Residue changes at the interface between a nanobody and an AlpA family phage regulatory protein

Target, an AlpA family phage regulatory protein from Actinobacillus (possibly one domain of it): MIENGIQNIEFLRKNEVMKLFNVSRAVFDRWQNPKSEYFREDFPKKIKFNGLVFYVKEEVQRYMQKLIDER

Starting binder, a nanobody (VHH) of 125 residues: QVQLQESGGGLVQPGGSLRLSCAASGFTFGPYTMGWFRQAPGKEREFVAASLSAVDVTNYADSVKGRFTISTDNAKNTVYLQMNSLNSGDTAVYYCAAGPGLAPLLGKAEDFDYWGQGTQVTVSS

The predicted pose of the binder on its target:
Amino acid sequence: MIENGIQNIEFLRKNEVMKLFNVSRAVFDRWQNPKSEYFREDFPKKIKFNGLVFYVKEEVQRYMQKLIDER
Amino acid sequence: QVQLQESGGGLVQPGGSLRLSCAASGFTFGPYTMGWFRQAPGKEREFVAASLSAVDVTNYADSVKGRFTISTDNAKNTVYLQMNSLNSGDTAVYYCAAGPGLAPLLGKAEDFDYWGQGTQVTVSS
């Protein structure tokens, strides 16, 4: 039987994403600060829920793969 | 203590296939990039493939793209290298390696902290 097109959305916590990039919180935060000279407009958007910060795993994957492919 | 153990090497005919395995132990799985390197006699060690499996990001050397596939089995803490369409240029000792985060995906050996002992792959001409 064919599964329909339901996608399983997976989330990563902020500190998990920081470990995957292997960078400090300060560096990680600068990528997402529009006033920073290190701002990355295309960085995956954070999700705030109940005081916690999450990222969509697939968005992180696409961003990282783009960085590898564009070298 | 981190340990990486390769297996699956051997003698294969041109055009043939092999699957290498690398069992990992002694580290927190997830934020590590797993990679494969190879070294032929008289040559420098060269990058083959790497994967950051927590987010399914991969990189391959141009010489193996389309023929080799890196994959992982997180439940077994094992990384694989499926090698198809082998030719004599693929004859080498293959090494499994691990390094933290995204940077090791660029294929520089210096970014990998842990190394296996190697497994010989020989493609007979």
């Amino acid at each position: 039987m064919i599964e329909n097109g339901i996608q399983n959305i997976e989330f990563l916590r902020k500190n998990e994403v920081m470990k995957l990039f292997n960078v400090s919180r300060a560096v990680f935060d600068r990528w997402q600060n529009p006033k920073s000279e290190y701002f990355r407009e295309d960085f995956p958007k954070k999700i705030k829920f109940n005081g916690l910060v999450f990222y969509v795993k697939e968005e992180v994957q696409r961003y990282m793969q783009k960085l590898i492919d564009e070298r | 203590q981190v340990q990486l153990q390769e297996s699956g090497g051997g003698l294969v005919q041109p055009g043939g296939s092999l699957r290498l395995s690398c069992a990992a132990s002694g580290f927190t799985f997830g934020p590590y990039t797993m990679g494969w390197f190879r070294q032929a006699p008289g040559k420098e060690r060269e990058f083959v493939a790497a994967s950051l499996s927590a987010v399914d990001v991969t990189n391959y050397a141009d010489s193996v793209k389309g023929r080799f596939t890196i994959s992982t089995d997180n439940a077994k803490n094992t990384v694989y290298l499926q090698m198809n369409s082998l030719n004599s240029g693929d004859t080498a000792v293959y090494y499994c390696a691990a390094g933290p985060g995204l940077a090791p995906l660029l294929g520089k050996a210096e970014d990998f902290d842990y190394w296996g002992q190697g497994t010989q792959v020989t493609v007979s001409s």

The site is mostly helical. It combines hydrophobic target residues (Leu20, Phe21, Met64, Ile68) with polar and basic ones (Lys19, Lys57, Gln61, Gln65, Arg71). Of the nanobody's three binding loops, CDR1 touches target Lys19, CDR2 runs along the helix from Lys57 to Ile68, and CDR3 spans the hydrophobic group and reaches Arg71. Numbering is sequential along each chain and follows no antibody scheme.

All structures and outcomes here are predictions, and none rests on a binding measurement. Changes are always to the binder, and each candidate is compared with the working design, the best so far, which is initially the starting nanobody.

Candidate 1. Ala54→Tyr/Val55→Arg alters two CDR2 neighbours: the Ala54 backbone hydrogen-bonds to target Lys57, and Val55 rests against target Gln61. The modelled interface deteriorates sharply. The nanobody can no longer be placed reliably, perhaps because two large side chains hold the loop away from the helix.

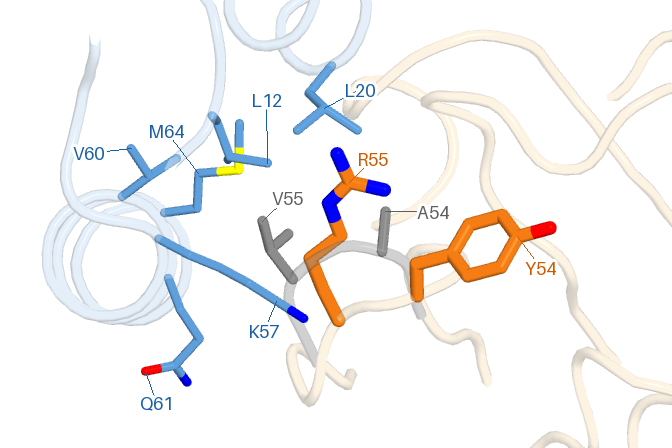
Ala54→Tyr/Val55→Arg laid onto the working design's pose near target Lys57 and Gln61, with old side chains in gray, new ones in orange and target residues in blue. Each close-up shows one of several predicted models, with close polar atoms joined by dashes; only those that persist from model to model count as bonds in the text.

Candidate 2. Leu105→Phe/Leu106→Glu replaces two CDR3 leucines that contact target Ile68, the second also meeting Arg71. The result is a large deterioration, with no dependable binding geometry. Glutamate could in principle pair with arginine, but it is a poor partner for isoleucine, and the rigid phenylalanine ring may also fit badly.

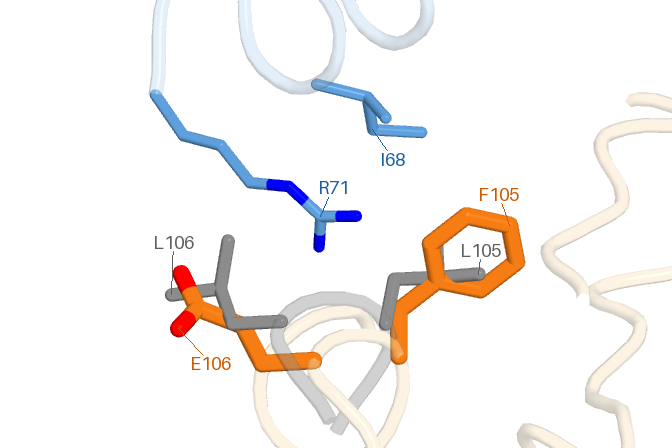
Leu105→Phe/Leu106→Glu beside target Ile68 and Arg71.

Candidate 3. Ala54→Tyr/Leu106→Thr enlarges the residue bonded to target Lys57 and shortens the one lying against Ile68 and Arg71. The modelled interface deteriorates greatly, and its contacts cannot be assigned. Crowding in CDR2 and loss of hydrophobic reach in CDR3 are both plausible causes.

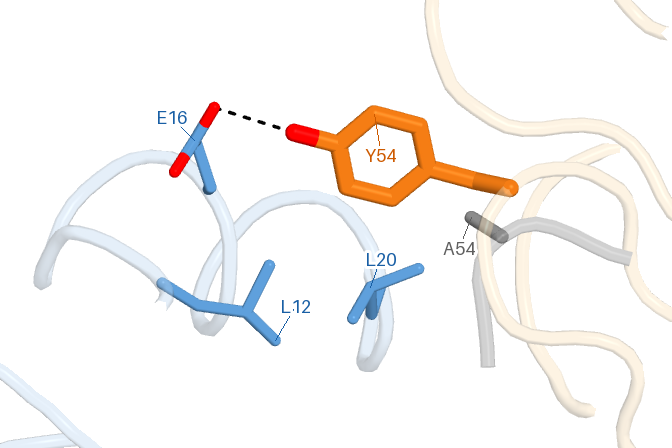
Ala54→Tyr with target Leu12, Glu16 and Leu20.

Candidate 4. In Asp56→Ser/Leu106→Glu, the original aspartate bonds through its backbone to target Gln61, and the leucine contacts target Ile68 and Arg71. A severe deterioration follows, leaving the nanobody's position uncertain. Serine retains the backbone groups needed for that bond, so suspicion falls more on the glutamate, although neither change is tested alone.

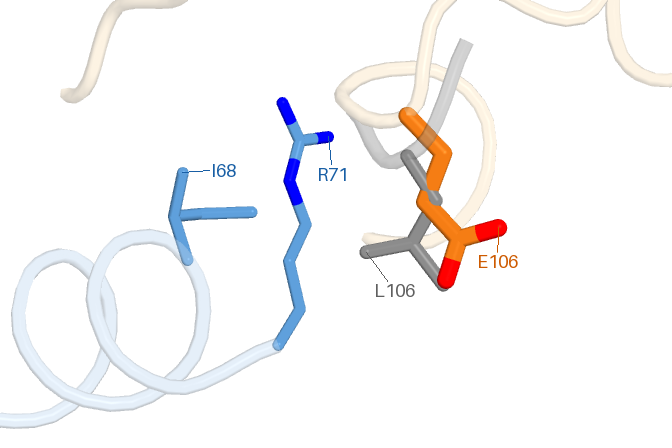
Leu106→Glu next to target Ile68 and Arg71.

Candidate 5. Val57→Tyr/Leu106→Asp exchanges a valine seated among target Gln61, Met64 and Gln65, along with the leucine at Ile68 and Arg71. Again the modelled interface deteriorates steeply, and no trustworthy arrangement emerges. Tyrosine may be too large for the valine's seat, while aspartate would bring charge to a hydrophobic contact.

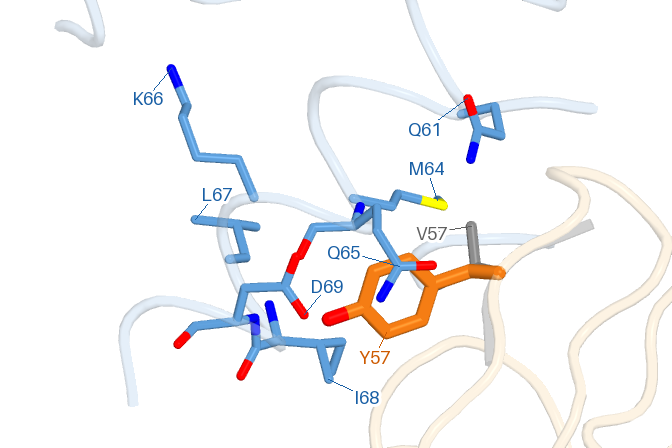
Val57→Tyr laid onto the working design's pose along target Gln61, Met64, Gln65 and Ile68.

Candidate 6. Leu102→Ile/Ala103→Gln falls within CDR3. Leu102 shares a main-chain hydrogen bond with target Leu20 and nestles against Phe21, Met64 and Ile68, whereas Ala103 has no persistent contact. The modelled interface improves, and this candidate becomes the working design. Ile102 keeps all the leucine's contacts, Gln103 hydrogen-bonds to target Asn22 and the Phe21 backbone, and binder Leu52 gains contact with target Met64. The glutamine amide probably helps by reaching polar groups that alanine cannot engage, but its share cannot be separated from that of isoleucine.

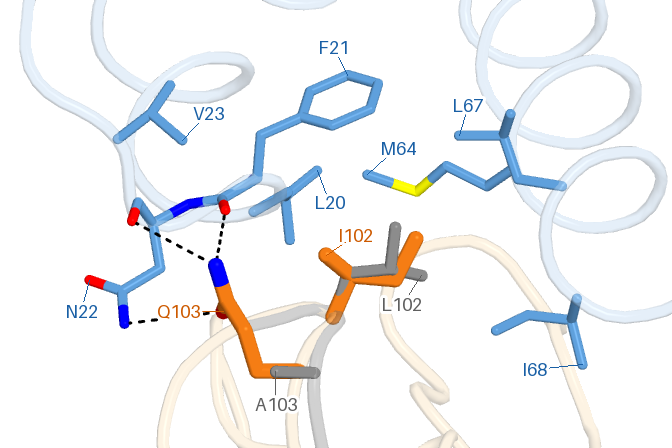
Leu102→Ile/Ala103→Gln among target Leu20, Phe21, Asn22, Met64 and Ile68.

Candidate 7. Val55→Ser/Val57→Ala trims two CDR2 valines. Val55 now both touches target Gln61 and makes a backbone hydrogen bond to it, while Val57 contacts Gln61, Met64 and Gln65. The modelled interface deteriorates markedly, with no credible placement. The smaller side chains presumably cover too little of the helix, where even glutamines offer nonpolar surface through their methylene groups.

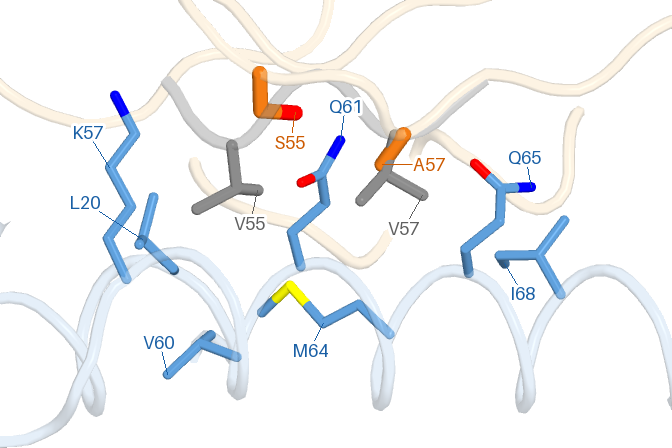
Val55→Ser/Val57→Ala laid onto the working design's pose beside target Gln61, Met64 and Gln65.

Candidate 8. Val57→Tyr/Ile102→Phe puts aromatic rings at two positions that share target Met64; the valine also meets Gln61 and Gln65, and the isoleucine Leu20, Phe21 and Ile68. The deterioration is large, and the predicted complex has no settled geometry. Both rings offer ample nonpolar surface, which suggests that size and shape matter here as well as hydrophobicity.

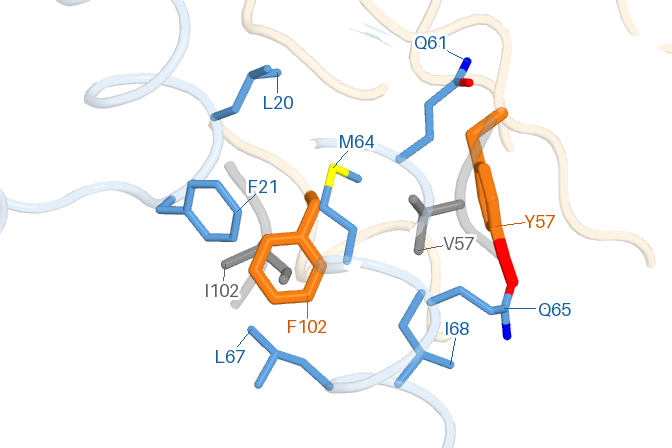
Val57→Tyr/Ile102→Phe with target Phe21, Gln61, Met64, Gln65 and Ile68.

Candidate 9. Asn59→Gly/Phe112→Met removes a CDR2 side chain that touches target Ile68 and hydrogen-bonds to Arg71, and replaces a CDR3 residue with no lasting target contact. The modelled interface improves, and both changes pass into the working design. Gly59 only grazes Ile68, Met112 makes no regular contact, and binder Gln103 now also lies against target Asn22. These contacts do not readily explain a gain that comes despite a lost hydrogen bond; either change might let the loops settle differently.

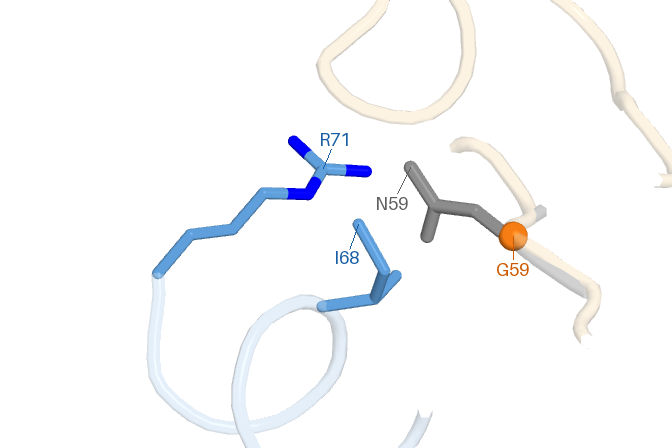
Asn59→Gly near target Ile68 and Arg71.

Candidate 10. Gly101→Arg/Leu106→Pro changes a glycine that brushes target Lys19, Leu20 and Asn22, and a leucine that now leans on target Arg71 and bonds to it through the backbone. The modelled interface deteriorates heavily, leaving no reliable contacts to inspect. Arginine would add bulk and positive charge near Lys19, and proline may distort the backbone that meets Arg71.

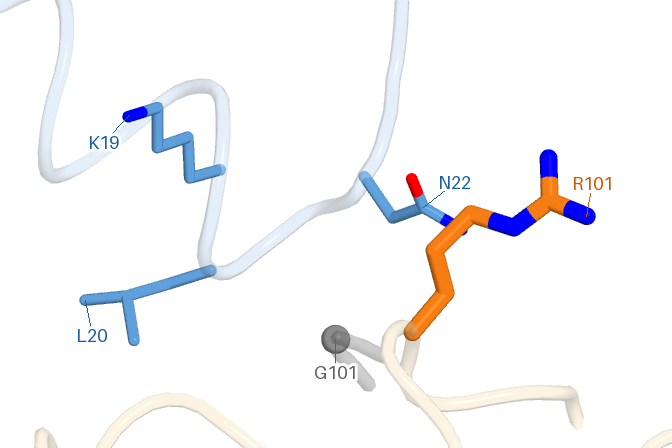
Gly101→Arg laid onto the working design's pose by target Lys19, Leu20 and Asn22.

Candidate 11. Ile102→Leu/Leu105→His restores the starting residue at the contact with target Leu20, Phe21, Met64 and Ile68, and replaces a leucine resting on Ile68. A large deterioration results, and the binding mode becomes uncertain. Because Leu102 is accommodated in the starting design, polar histidine facing Ile68 is the likelier cause, though the reversion may contribute.

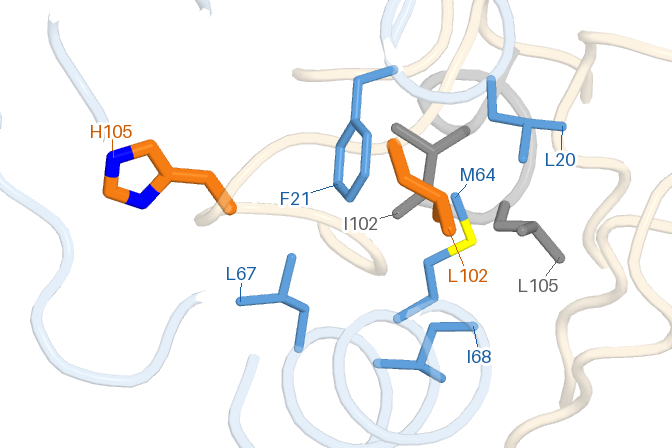
Ile102→Leu/Leu105→His with target Leu20, Phe21, Met64 and Ile68.

Candidate 12. Asp56→Gly/Gly101→Phe involves two residues in only light contact, the aspartate with target Gln61 and Gln65 and the glycine with Lys19, Leu20 and Asn22. The modelled interface deteriorates sharply, and the nanobody finds no convincing orientation. Light contact need not mean spare room: phenylalanine may displace CDR3, while the new glycine may loosen CDR2.

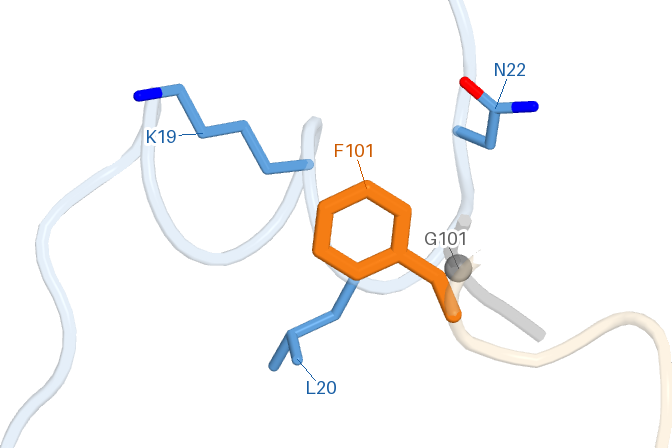
Gly101→Phe beside target Lys19, Leu20 and Asn22.

Candidate 13. Val57→Leu/Gly101→Met lengthens the residue against target Gln61, Met64 and Gln65 and adds a side chain where glycine skims Lys19, Leu20 and Asn22. The modelled interface deteriorates greatly. Met101 lies against Lys19 and Leu20, but Leu57 retains only Met64. Binder Pro31 loses target Lys19, and binder Leu52 loses Leu20 and Met64, which binder Val55 takes up; binder Phe47 meets target Arg71. The pattern suggests that added bulk shifts the nanobody, creating contacts at the expense of a better overall fit.

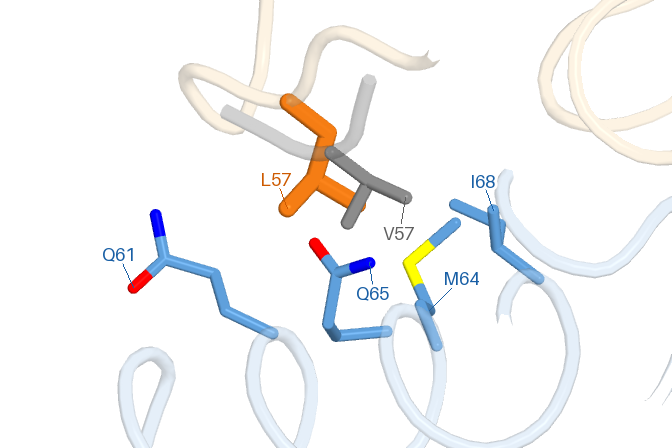
Val57→Leu with target Gln61, Met64, Gln65 and Ile68.

Candidate 14. Asp56→Tyr/Pro100→Thr replaces the aspartate at the fringe of target Gln61 and Gln65 and a CDR3 proline resting on target Asn22. The modelled interface deteriorates, plainly though less steeply than in the preceding candidate. Tyr56 makes a backbone hydrogen bond to Gln61 and Thr100 still meets Asn22, so the contacts leave the decline unexplained. Loss of proline's rigidity is one possibility.

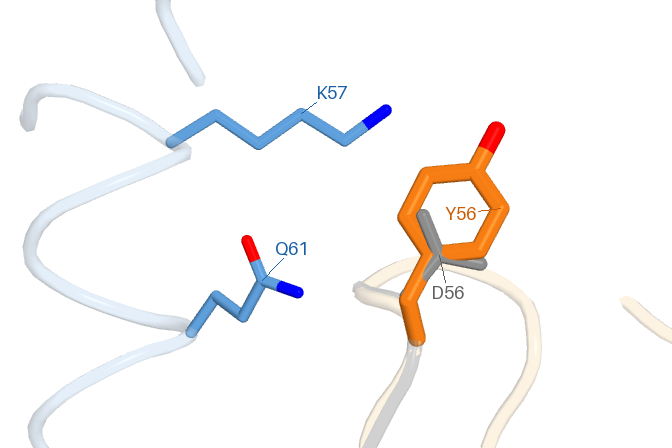
Asp56→Tyr near target Lys57 and Gln61.

Candidate 15. Gln103→Ala/Leu106→Gly cuts back the glutamine bonded to target Phe21 and Asn22 and the leucine engaged with Arg71. The deterioration is large. Neither new residue maintains contact with the target, consistent with the original side chains securing CDR3 at two edges of the hydrophobic patch, although their separate contributions are unresolved.

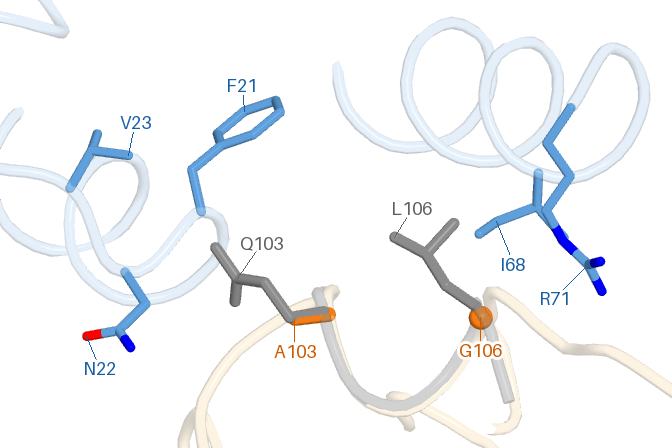
Gln103→Ala/Leu106→Gly with target Phe21, Asn22, Ile68 and Arg71.

Candidate 16. Asp56→Ser/Gly101→Gln places neutral polar residues where aspartate lightly meets target Gln61 and Gln65 and glycine lightly meets Lys19, Leu20 and Asn22. The modelled interface deteriorates severely. Ser56 just reaches Gln61, and Gln101 contacts Lys19 and Leu20. Binder Val55 and Ile102 gain packing against target Leu20, as does binder Phe47 against Arg71. However, binder Pro31 leaves Lys19, Val55 no longer rests on Gln61, and Ala54 loses its bond to target Lys57. The resemblance to candidate 13 suggests that a side chain at position 101 pushes the other loops out of register.

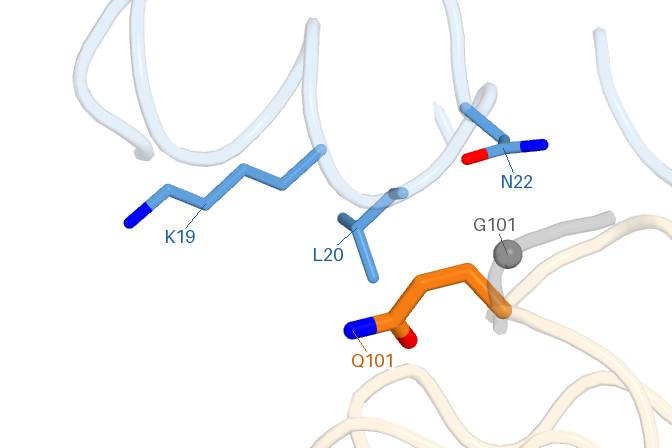
Gly101→Gln next to target Lys19, Leu20 and Asn22.

The best design overall is candidate 9, which carries Asn59→Gly/Leu102→Ile/Ala103→Gln/Phe112→Met. Its modelled interface is much improved over the starting one, although it is predicted with only moderate confidence.

Final sequence: QVQLQESGGGLVQPGGSLRLSCAASGFTFGPYTMGWFRQAPGKEREFVAASLSAVDVTGYADSVKGRFTISTDNAKNTVYLQMNSLNSGDTAVYYCAAGPGIQPLLGKAEDMDYWGQGTQVTVSS

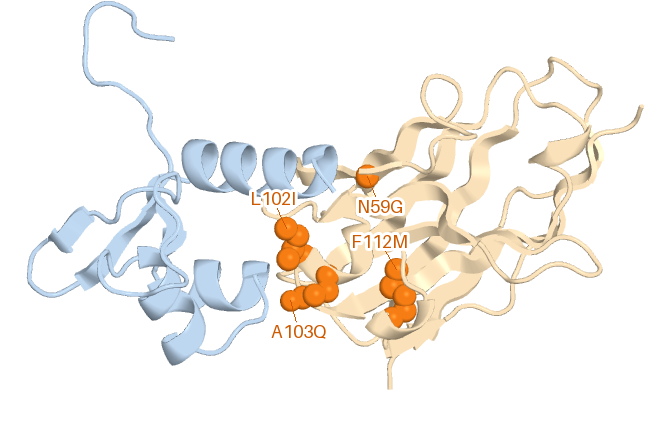
The whole final complex, with the target in pale blue, the binder in pale orange and the side chains that differ from the start as orange spheres.

Against this target, the predictions favor aliphatic side chains on the hydrophobic patch, flanked by hydrogen bonds. Every candidate carries a pair of changes, so preferences at single positions are inferences. In CDR3, Ile102 covers target Phe21, Met64 and Ile68 while bonding to the Leu20 backbone, and leucines at 105 and 106 meet target Ile68 and Arg71 respectively. Position 103 suits a glutamine amide that reaches target Asn22 and the adjoining backbone, with binder Pro100 also resting on Asn22.

In CDR2, the predictions favor Leu52 against target Leu20 and Met64, compact valines at 55 and 57 along the helix, and backbone bonds from Ala54 and Thr58 to target Lys57 and Gln65. CDR1 adds Pro31 against target Lys19. Binder Gly59 and Met112 are favored as a pair, for no clear structural reason. The predictions argue against bulk at binder positions 54 and 101, enlarging or shrinking the two valines, aromatic rings at 102 or 105, and exchanging Leu106 for an acidic residue, threonine, proline or glycine.